# Antibody Swaps Against the Protease Prp

The target is the ribosomal processing cysteine protease Prp, from Bacillota.

Target sequence: MVKVKVERSHKEIVTIKIFDHAGYADAGQDLVCAGVSSISVGMMNALDLLVPETCIFQLKEAYVEIKTKQSNEKTLLLLEGMLVQLKTLQESYSSYITINDQEV

Starting antibody Fv, numbered sequentially along each chain: VH: QVQLQQSGPRLVRPSQTLSLTCAISGDSVTNSKVSWNWIRQSPSRGLEWLGYTFYYESWYNDYAVSVKSRITVNPDTSRNQFTLQLNSVTPEDTALYYCARVDEYNYFDYWGQGTLVTVSS VL: QSALTQPASVSGSPGQSITISCTGTSSGMVLMSAVSWYQQHPDKAPKVLLYYVSDRASGVSSRFSGSKSGNTASLTISGLQAEDQADYHCSSLAFILGYVFGGGTKLTVL

The predicted pose of the binder on its target:
């Protein structure tokens, strides 16, 4: 199951962490993992190009982490957009994706 | 305080398997904030990342496309070390091999001493 | 061949400043905001100097500084010293390729 953990400070996203495998199909054929990876990689690239130096990224096999470094309005909007995309995918694959969003 | 100590053979014959070991002190191979990587260096290719093993609730691996069909990187939690296995070597695999840790900011912060491996008949 | 391009060599005199460039060959495919720099003396392992473009690793002299403009990261060494003679490598994460290194730059101090 893909696990999405969102951490907020004063209602603003400070961390999005995505880890584990969906278990939907075998590696290389897992549509849920492919969907999550497309959202994650695409958004990391968008953050790096459109609002550079506002986030710190980790990208490893089955592990993505995005943390804010110097947050601004545009950065937060992109991060909320990323979360909306993950929730949209979850609606179709609710048994394979969990989203946990909490104030820290 | 983190130290990476490499061991393994310096001469390997073509078609055999290259095997190297990296022993970790001052950290754990199961540290979920880092990954454990192999890199090689040759005059013709410079530094080349080969792959890693990474623990976060489970073990994961990723490998460079150029070697993906021949490489395995394995952790050994009981000895606090990790290994490189590269199958079916050719003289083009002759290089200086390093192990290194990658931290949460995606840089190689600790390196092993290096092992020069020659692939020759 | 590399997703990151560096000049093959640079040179400078003691006390001068020099700059080494590192350019992504496919804009947006390499995470240029995460570029790190390594110094390598002959017969030694690389040692990290900078990460996240401009942050110094622990114990690294302030003579080493980093910057980025567009798709090019730069390492600047001010007050050049004989001990700075070494190879310099840049590295980052490529979204599809994993970790990548530039071809390396040989710095000669004359």
């Amino acid at each position: 199951m893909v696990k999405v953990k969102v951490e907020r400070s004063h209602k603003e996203i400070v961390t999005i962490k995505i880890f584990d495998h969906a278990g939907y199909a075998d590696a290389g054929q897992d549509l849920v993992c492919a969907g999550v990876s497309s959202i994650s990689v695409g958004m990391m690239n968008a953050l790096d190009l459109l609002v550079p130096e506002t986030c710190i990224f980790q990208l490893k096999e089955a592990y993505v982490e995005i943390k804010t470094k110097q947050s601004n309005e545009k950065t937060l909007l992109l991060l909320e957009g990323m979360l909306v995309q993950l929730k949209t995918l979850q609606e179709s694959y609710s048994s394979y994706i969990t989203i946990n969003d909490q104030e820290v | 305080q983190v130290q990476l100590q490499q061991s393994g053979p310096r001469l390997v014959r073509p078609s055999q398997t290259l095997s190297l070991t990296c022993a970790i002190s001052g950290d754990s191979v199961t540290n979920s904030k880092v990954s454990w990587n192999w890199i090689r260096q040759s005059p013709s290719r410079g530094l080349e990342w080969l792959g890693y093993t990474f623990y976060y609730e489970s073990w994961y691996n990723d490998y460079a496309v150029s070697v993906k069909s021949r490489i395995t990187v394995n952790p050994d939690t009981s000895r606090n070390q990790f290994t490189l296995q590269l199958n079916s070597v050719t003289p083009e695999d002759t290089a200086l091999y390093y192990c290194a840790r990658v931290d949460e900011y995606n840089y190689f912060d600790y390196w092993g001493q290096g092992t020069l491996v020659t692939v020759s008949s | 061949q590399s997703a990151l391009t560096q000049p093959a060599s640079v040179s400078g005199s003691p006390g001068q400043s020099i700059t080494i460039s590192c350019t992504g060959t496919s804009s947006g495919m390499v995470l240029m905001s995460a570029v790190s720099w390594y110094q390598q003396h002959p017969d030694k392992a690389p040692k990290v100097l900078l990460y996240y473009v401009s942050d110094r690793a622990s114990g690294v002299s302030s003579r080493f500084s980093g910057s980025k403009s567009g798709n090019t990261a730069s390492l600047t060494i001010s007050g050049l010293q004989a001990e700075d003679q070494a190879d310099y490598h840049c590295s980052s994460l490529a979204f599809i390729l994993g970790y990548v290194f530039g071809g390396g730059t040989k710095l000669t101090v004359l």

All structures and binding effects described here are computed, not measured.

## The heavy-chain loops and light-chain CDR-L2

Q: What does heavy-chain D103V do in CDR-H3?

A: Predicted binding is about the same, so the start remains the working design. The aspartate only grazes target K60, and valine finds no lasting partner. Neighboring heavy-chain E104 ends up near the like charge of target E65.

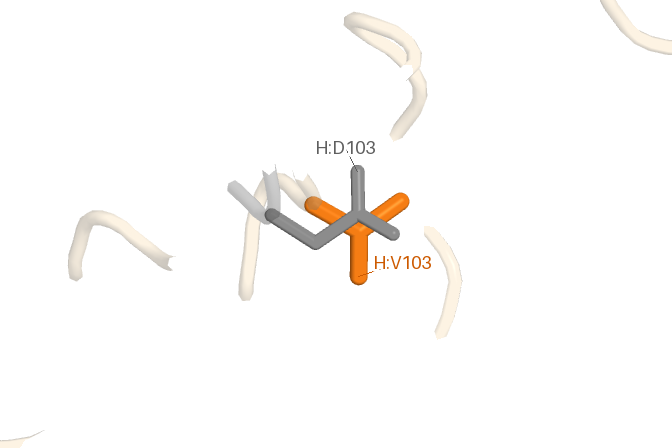
Heavy-chain D103V, with the old side chain gray and the new one orange; target residues, blue in other close-ups, are too distant to draw. Here and below, any dashes link polar atoms that lie close in one sampled model; the text goes by what most predictions agree on, which may be fewer bonds.

Q: How does heavy-chain Y52W fare in CDR-H2?

A: It is predicted to bind worse and is dropped. Both rings lie against target K60, but tryptophan lacks tyrosine's hydrogen bond to the backbone of target E61, which may explain the cost.

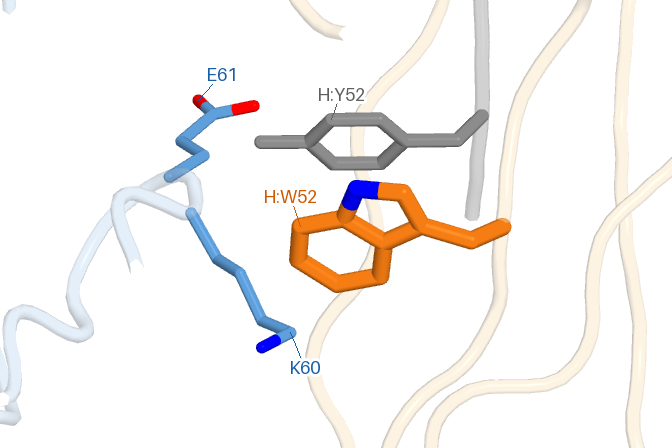
Heavy-chain Y52W beside target K60 and E61.

Q: What about heavy-chain Y60R, in the same loop?

A: This design is predicted to bind far better and becomes the working design. Tyrosine hydrogen-bonds to target D20 and rests against H21, E61 and A62. Arginine instead forms a salt bridge with D20 and a hydrogen bond to the A62 backbone, so positive charge seems to suit this acidic patch. Elsewhere, heavy-chain E57 gains a salt bridge with target K5, and light-chain Y99 a hydrogen bond to target K60.

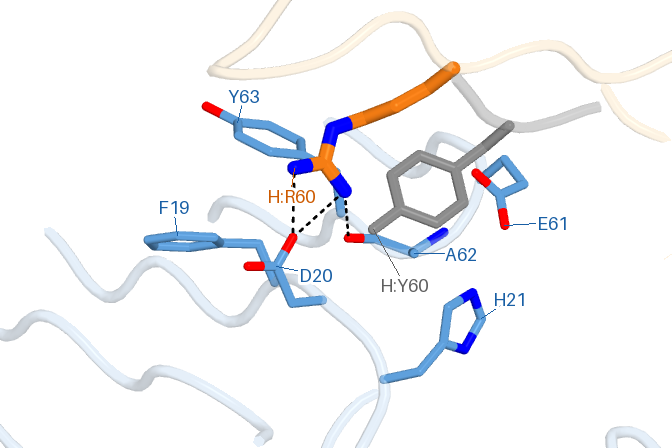
Heavy-chain Y60R among target D20, H21, E61 and A62.

Q: What follows from light-chain Y52L in CDR-L2?

A: Predicted binding hardly moves, and tyrosine stays. It covers target I56 and hydrogen-bonds to the backbone of C55 and F57, whereas leucine merely brushes K69. The contacts do not explain why this loss is tolerated.

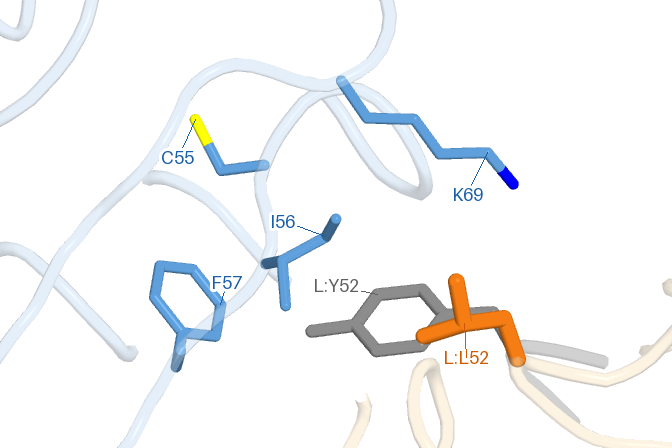
Light-chain Y52L with target C55, I56, F57 and K69.

Q: What happens when heavy-chain F54W enlarges a CDR-H2 ring?

A: The swap is predicted to destabilize the complex and is set aside. Either ring sits against target K60 and Y63, but heavy-chain E57 loses its salt bridge with target K5. The extra bulk may disturb the loop.

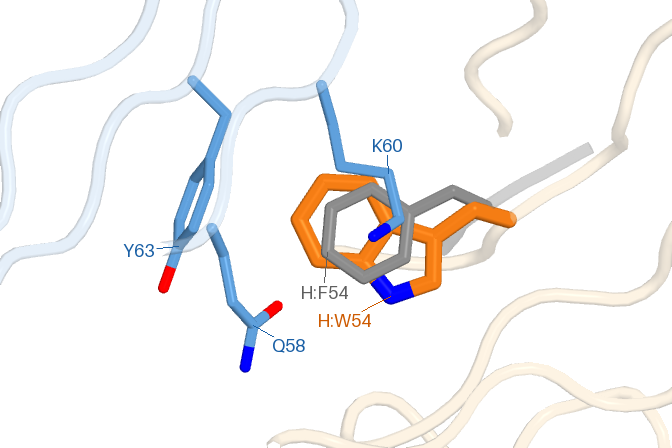
Heavy-chain F54W near target Q58, K60 and Y63.

Q: And heavy-chain K33S, in CDR-H1?

A: It is expected to bind about equally well and is not kept. Lysine has only a glancing contact with target Q58 and serine has no steady one, so little seems at stake.

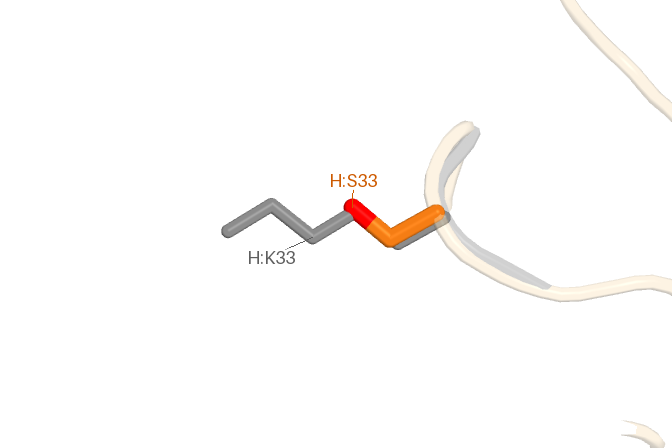
Heavy-chain K33S, with no target residue near enough to draw.

## The light-chain loops, CDR-H2 and CDR-H3

Q: What comes of light-chain A94S/F95I in CDR-L3?

A: Predicted binding is stronger, and both swaps enter the working design. Serine lightly touches target L59, where alanine has no steady contact. Isoleucine keeps phenylalanine's packing against V41 and N45 on the target helix, but gives up M44 and L59. These contacts do not explain the gain, and neither swap can be credited alone.

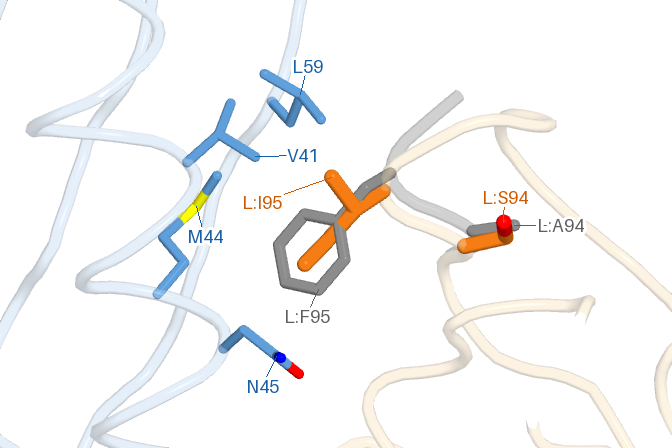
Light-chain A94S/F95I with target V41, M44, N45 and L59.

Q: How does heavy-chain R60Y do alongside light-chain M32R in CDR-L1?

A: The pair makes a far poorer predicted binder, and neither swap is kept. Light-chain R32 retains methionine's backbone hydrogen bond to target D48, adding a salt bridge there and packing against L49. Heavy-chain Y60 replaces the salt bridge to target D20 with a hydrogen bond to its backbone. Given the earlier Y60R result, that reversal is the likelier cause.

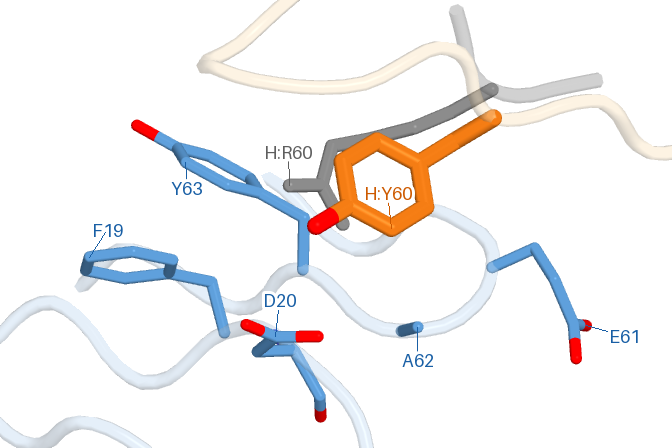
Heavy-chain R60Y beside target D20, E61 and A62.

Q: What does heavy-chain Y56L do in CDR-H2?

A: It is predicted to bind far worse, so tyrosine remains. The ring lies against target F19 and Y63, while leucine reaches only Y63, and heavy-chain E57 also loses touch with F19. This aromatic patch probably needs a broad, flat partner.

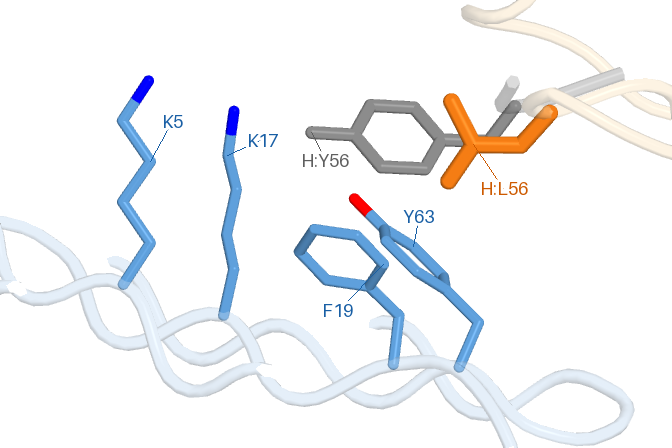
Heavy-chain Y56L facing target F19 and Y63.

Q: What about heavy-chain N106L in CDR-H3?

A: Predicted binding is far weaker, and the swap is discarded. Asparagine hydrogen-bonds to the backbone of target F57. Leucine packs against F57 and Q58, but its side chain cannot make that bond, and light-chain Y99 loses its bond to target K60. Packing seems a poor substitute for polar pairing along this strand.

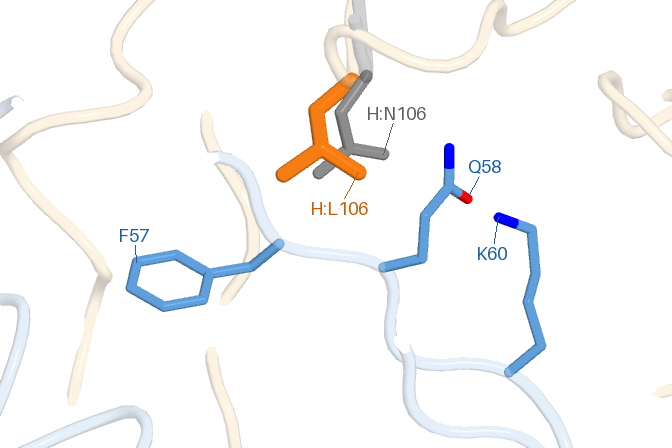
Heavy-chain N106L with target F57, Q58 and K60.

Q: Back in CDR-H2, how does heavy-chain Y56D fare?

A: This design is expected to be a far weaker binder and is dropped. Aspartate keeps contact with target Y63 and gains a salt bridge with K17, but loses F19, as leucine does. Both results suggest that covering F19 matters.

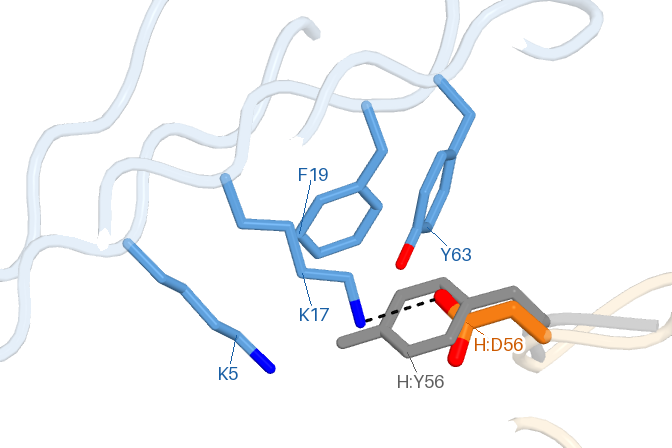
Heavy-chain Y56D near target K17, F19 and Y63.

Q: What results from light-chain S54R/I95A, spanning CDR-L2 and CDR-L3?

A: Predicted binding is essentially unchanged, and the working design stands. Arginine forms a salt bridge with target E53, where serine has no steady partner. Alanine gives up isoleucine's packing against target V41 and N45, only skimming V41 and L59. A gain may offset a loss, or both may be small.

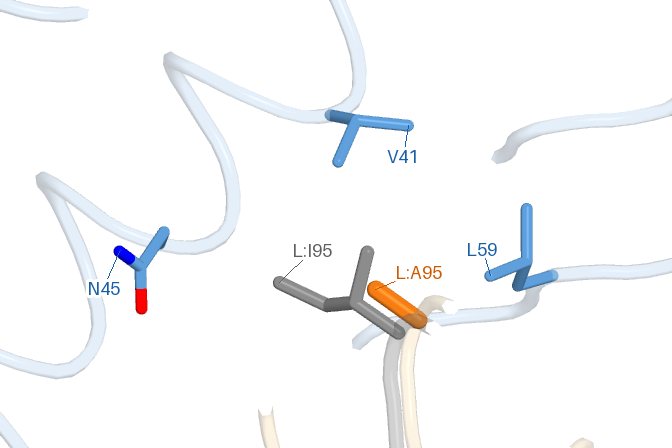
Light-chain I95A with target V41, N45 and L59.

Q: What does heavy-chain N61E do in CDR-H2?

A: It is a comparable predicted binder and is not adopted. Asparagine and glutamate both scarcely reach target E61, perhaps too little for the charge to matter.

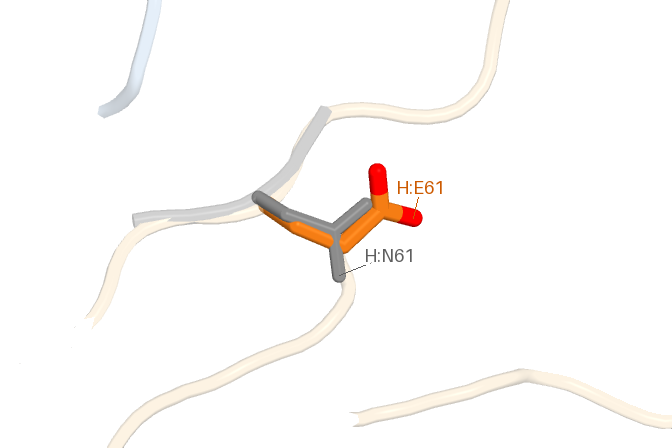
Heavy-chain N61E, with no target residue within drawing range.

Q: And next door, heavy-chain R60G?

A: The swap is predicted to destabilize the complex, so arginine stays. Glycine just grazes target E61, losing the D20 salt bridge and the A62 backbone bond. As with tyrosine here, the missing charge pairing is a plausible cause.

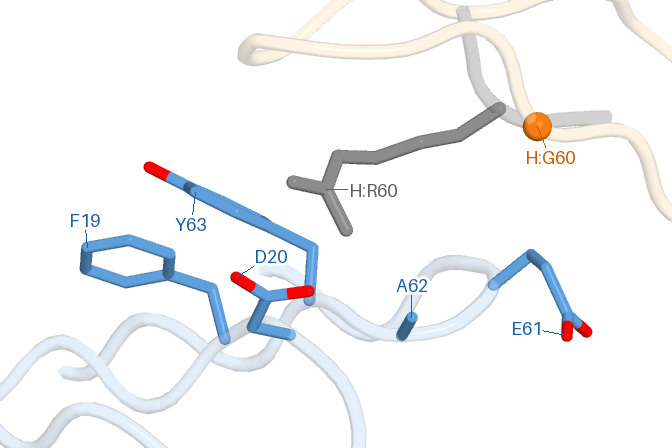
Heavy-chain R60G beside target D20, E61 and A62.

## The target's strands and the surface around D48

Q: What follows from heavy-chain E104Y in CDR-H3?

A: It is predicted to bind better and becomes the working design. Tyrosine preserves glutamate's backbone hydrogen bond to target Q58, adds packing across I56, Q58, E65 and K67, and hydrogen-bonds to E65. A neutral ring with a polar tip probably suits this mixed surface better than an acid near E65.

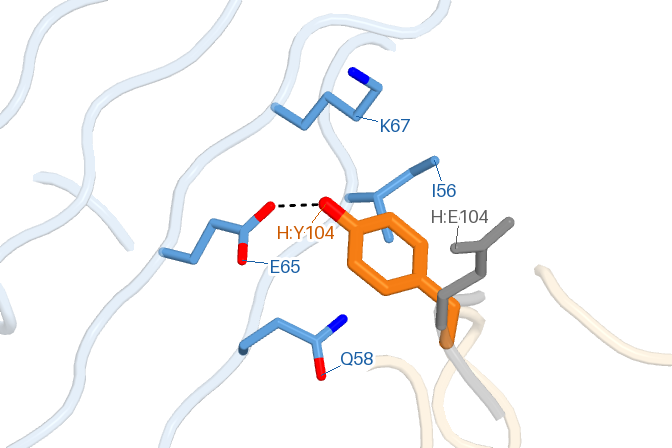
Heavy-chain E104Y with target I56, Q58, E65 and K67.

Q: How does heavy-chain Y52D fare in CDR-H2?

A: Predicted binding is weaker, and tyrosine is retained. Aspartate forms a salt bridge with target K60 but gives up the ring's packing there. Like tryptophan, it lacks the bond to the target's E61 backbone, a possible shared cause, although heavy-chain D62 now makes one. Heavy-chain R60 also loses its bond to target A62.

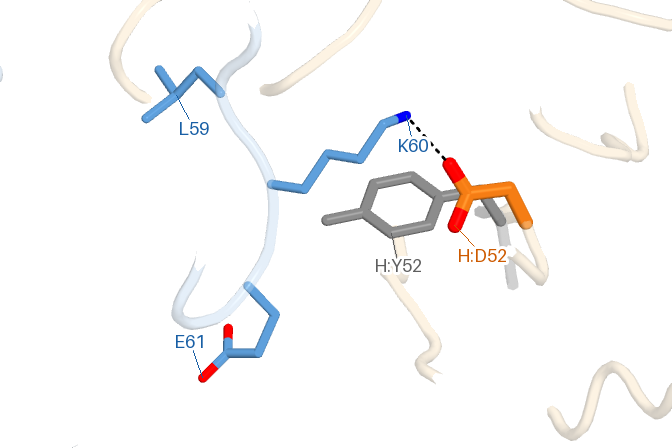
Heavy-chain Y52D near target L59, K60 and E61.

Q: What does light-chain L31H do in CDR-L1?

A: It is a poorer predicted binder and is left out. Histidine keeps leucine's packing against target D48 and F57 and adds a hydrogen bond to D48. However, light-chain M32 and S33 lose hydrogen bonds to target D48 and E53, respectively, suggesting that the loop sits less well.

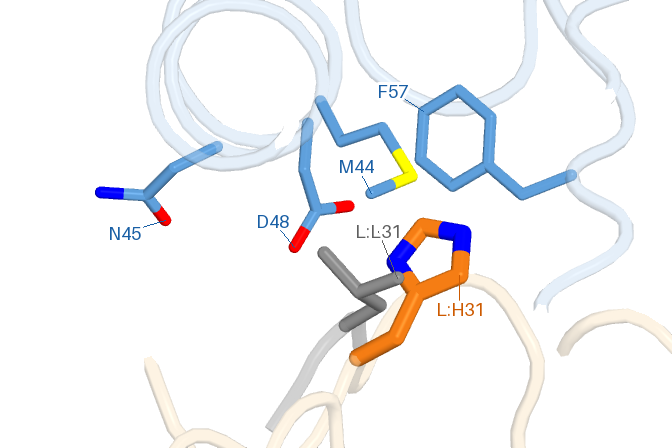
Light-chain L31H among target M44, N45, D48 and F57.

Q: What about nearby light-chain S33T?

A: Predicted binding holds level, and serine stays. Both residues hydrogen-bond to target D48 and the E53 backbone and rest against E53. Threonine keeps the hydroxyl, and its extra methyl apparently fits.

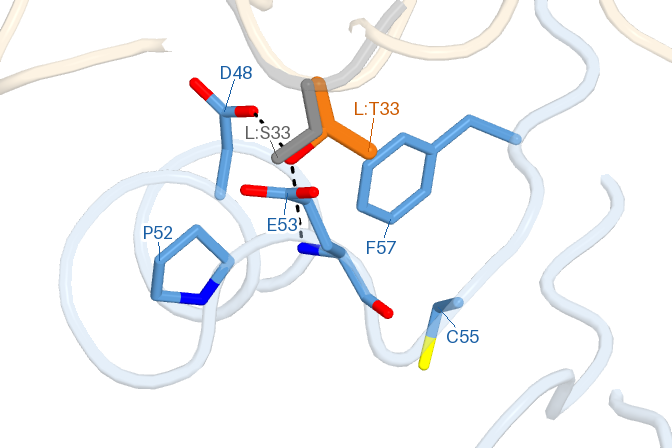
Light-chain S33T with target D48, P52 and E53.

## The whole interface

The best design carries heavy-chain Y60R/E104Y and light-chain A94S/F95I, and is predicted to bind far better than the start.

Final sequence: VH: QVQLQQSGPRLVRPSQTLSLTCAISGDSVTNSKVSWNWIRQSPSRGLEWLGYTFYYESWRNDYAVSVKSRITVNPDTSRNQFTLQLNSVTPEDTALYYCARVDYYNYFDYWGQGTLVTVSS VL: QSALTQPASVSGSPGQSITISCTGTSSGMVLMSAVSWYQQHPDKAPKVLLYYVSDRASGVSSRFSGSKSGNTASLTISGLQAEDQADYHCSSLSIILGYVFGGGTKLTVL

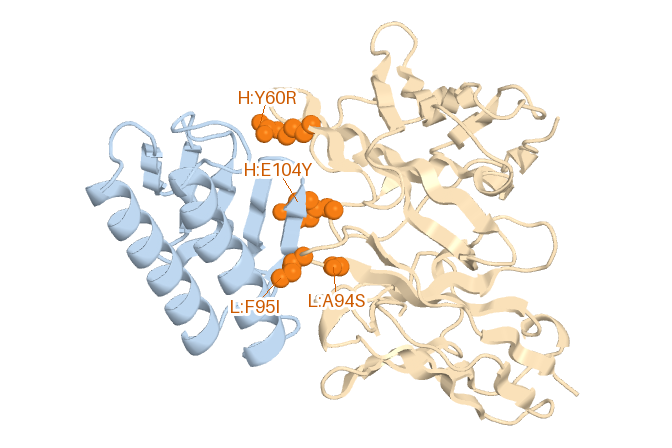
The final complex, with the target pale blue, the binder pale orange and side chains that differ from the start as orange spheres.

On the heavy chain, the predictions favor arginine at 60 to pair with target D20, and asparagine at 106 to bond with the target's F57 backbone. They also favor aromatic rings: Y52 against target K60 and the E61 backbone, F54 against target K60 and Y63, Y56 over target F19 and Y63, and Y104 across the strands around target Q58 and E65.

On the light chain, they favor leucine at 31, a small hydroxyl side chain at 33 near target D48, and the S94/I95 pair by the target helix, although alanine at 95 is tolerated alongside R54.

They disfavor tryptophan at heavy-chain 52 or 54, losing the ring at heavy-chain 56, and trading heavy-chain N106's hydrogen bond for packing. A new salt bridge alone does not ensure stronger predicted binding, so weigh each against the contacts it replaces.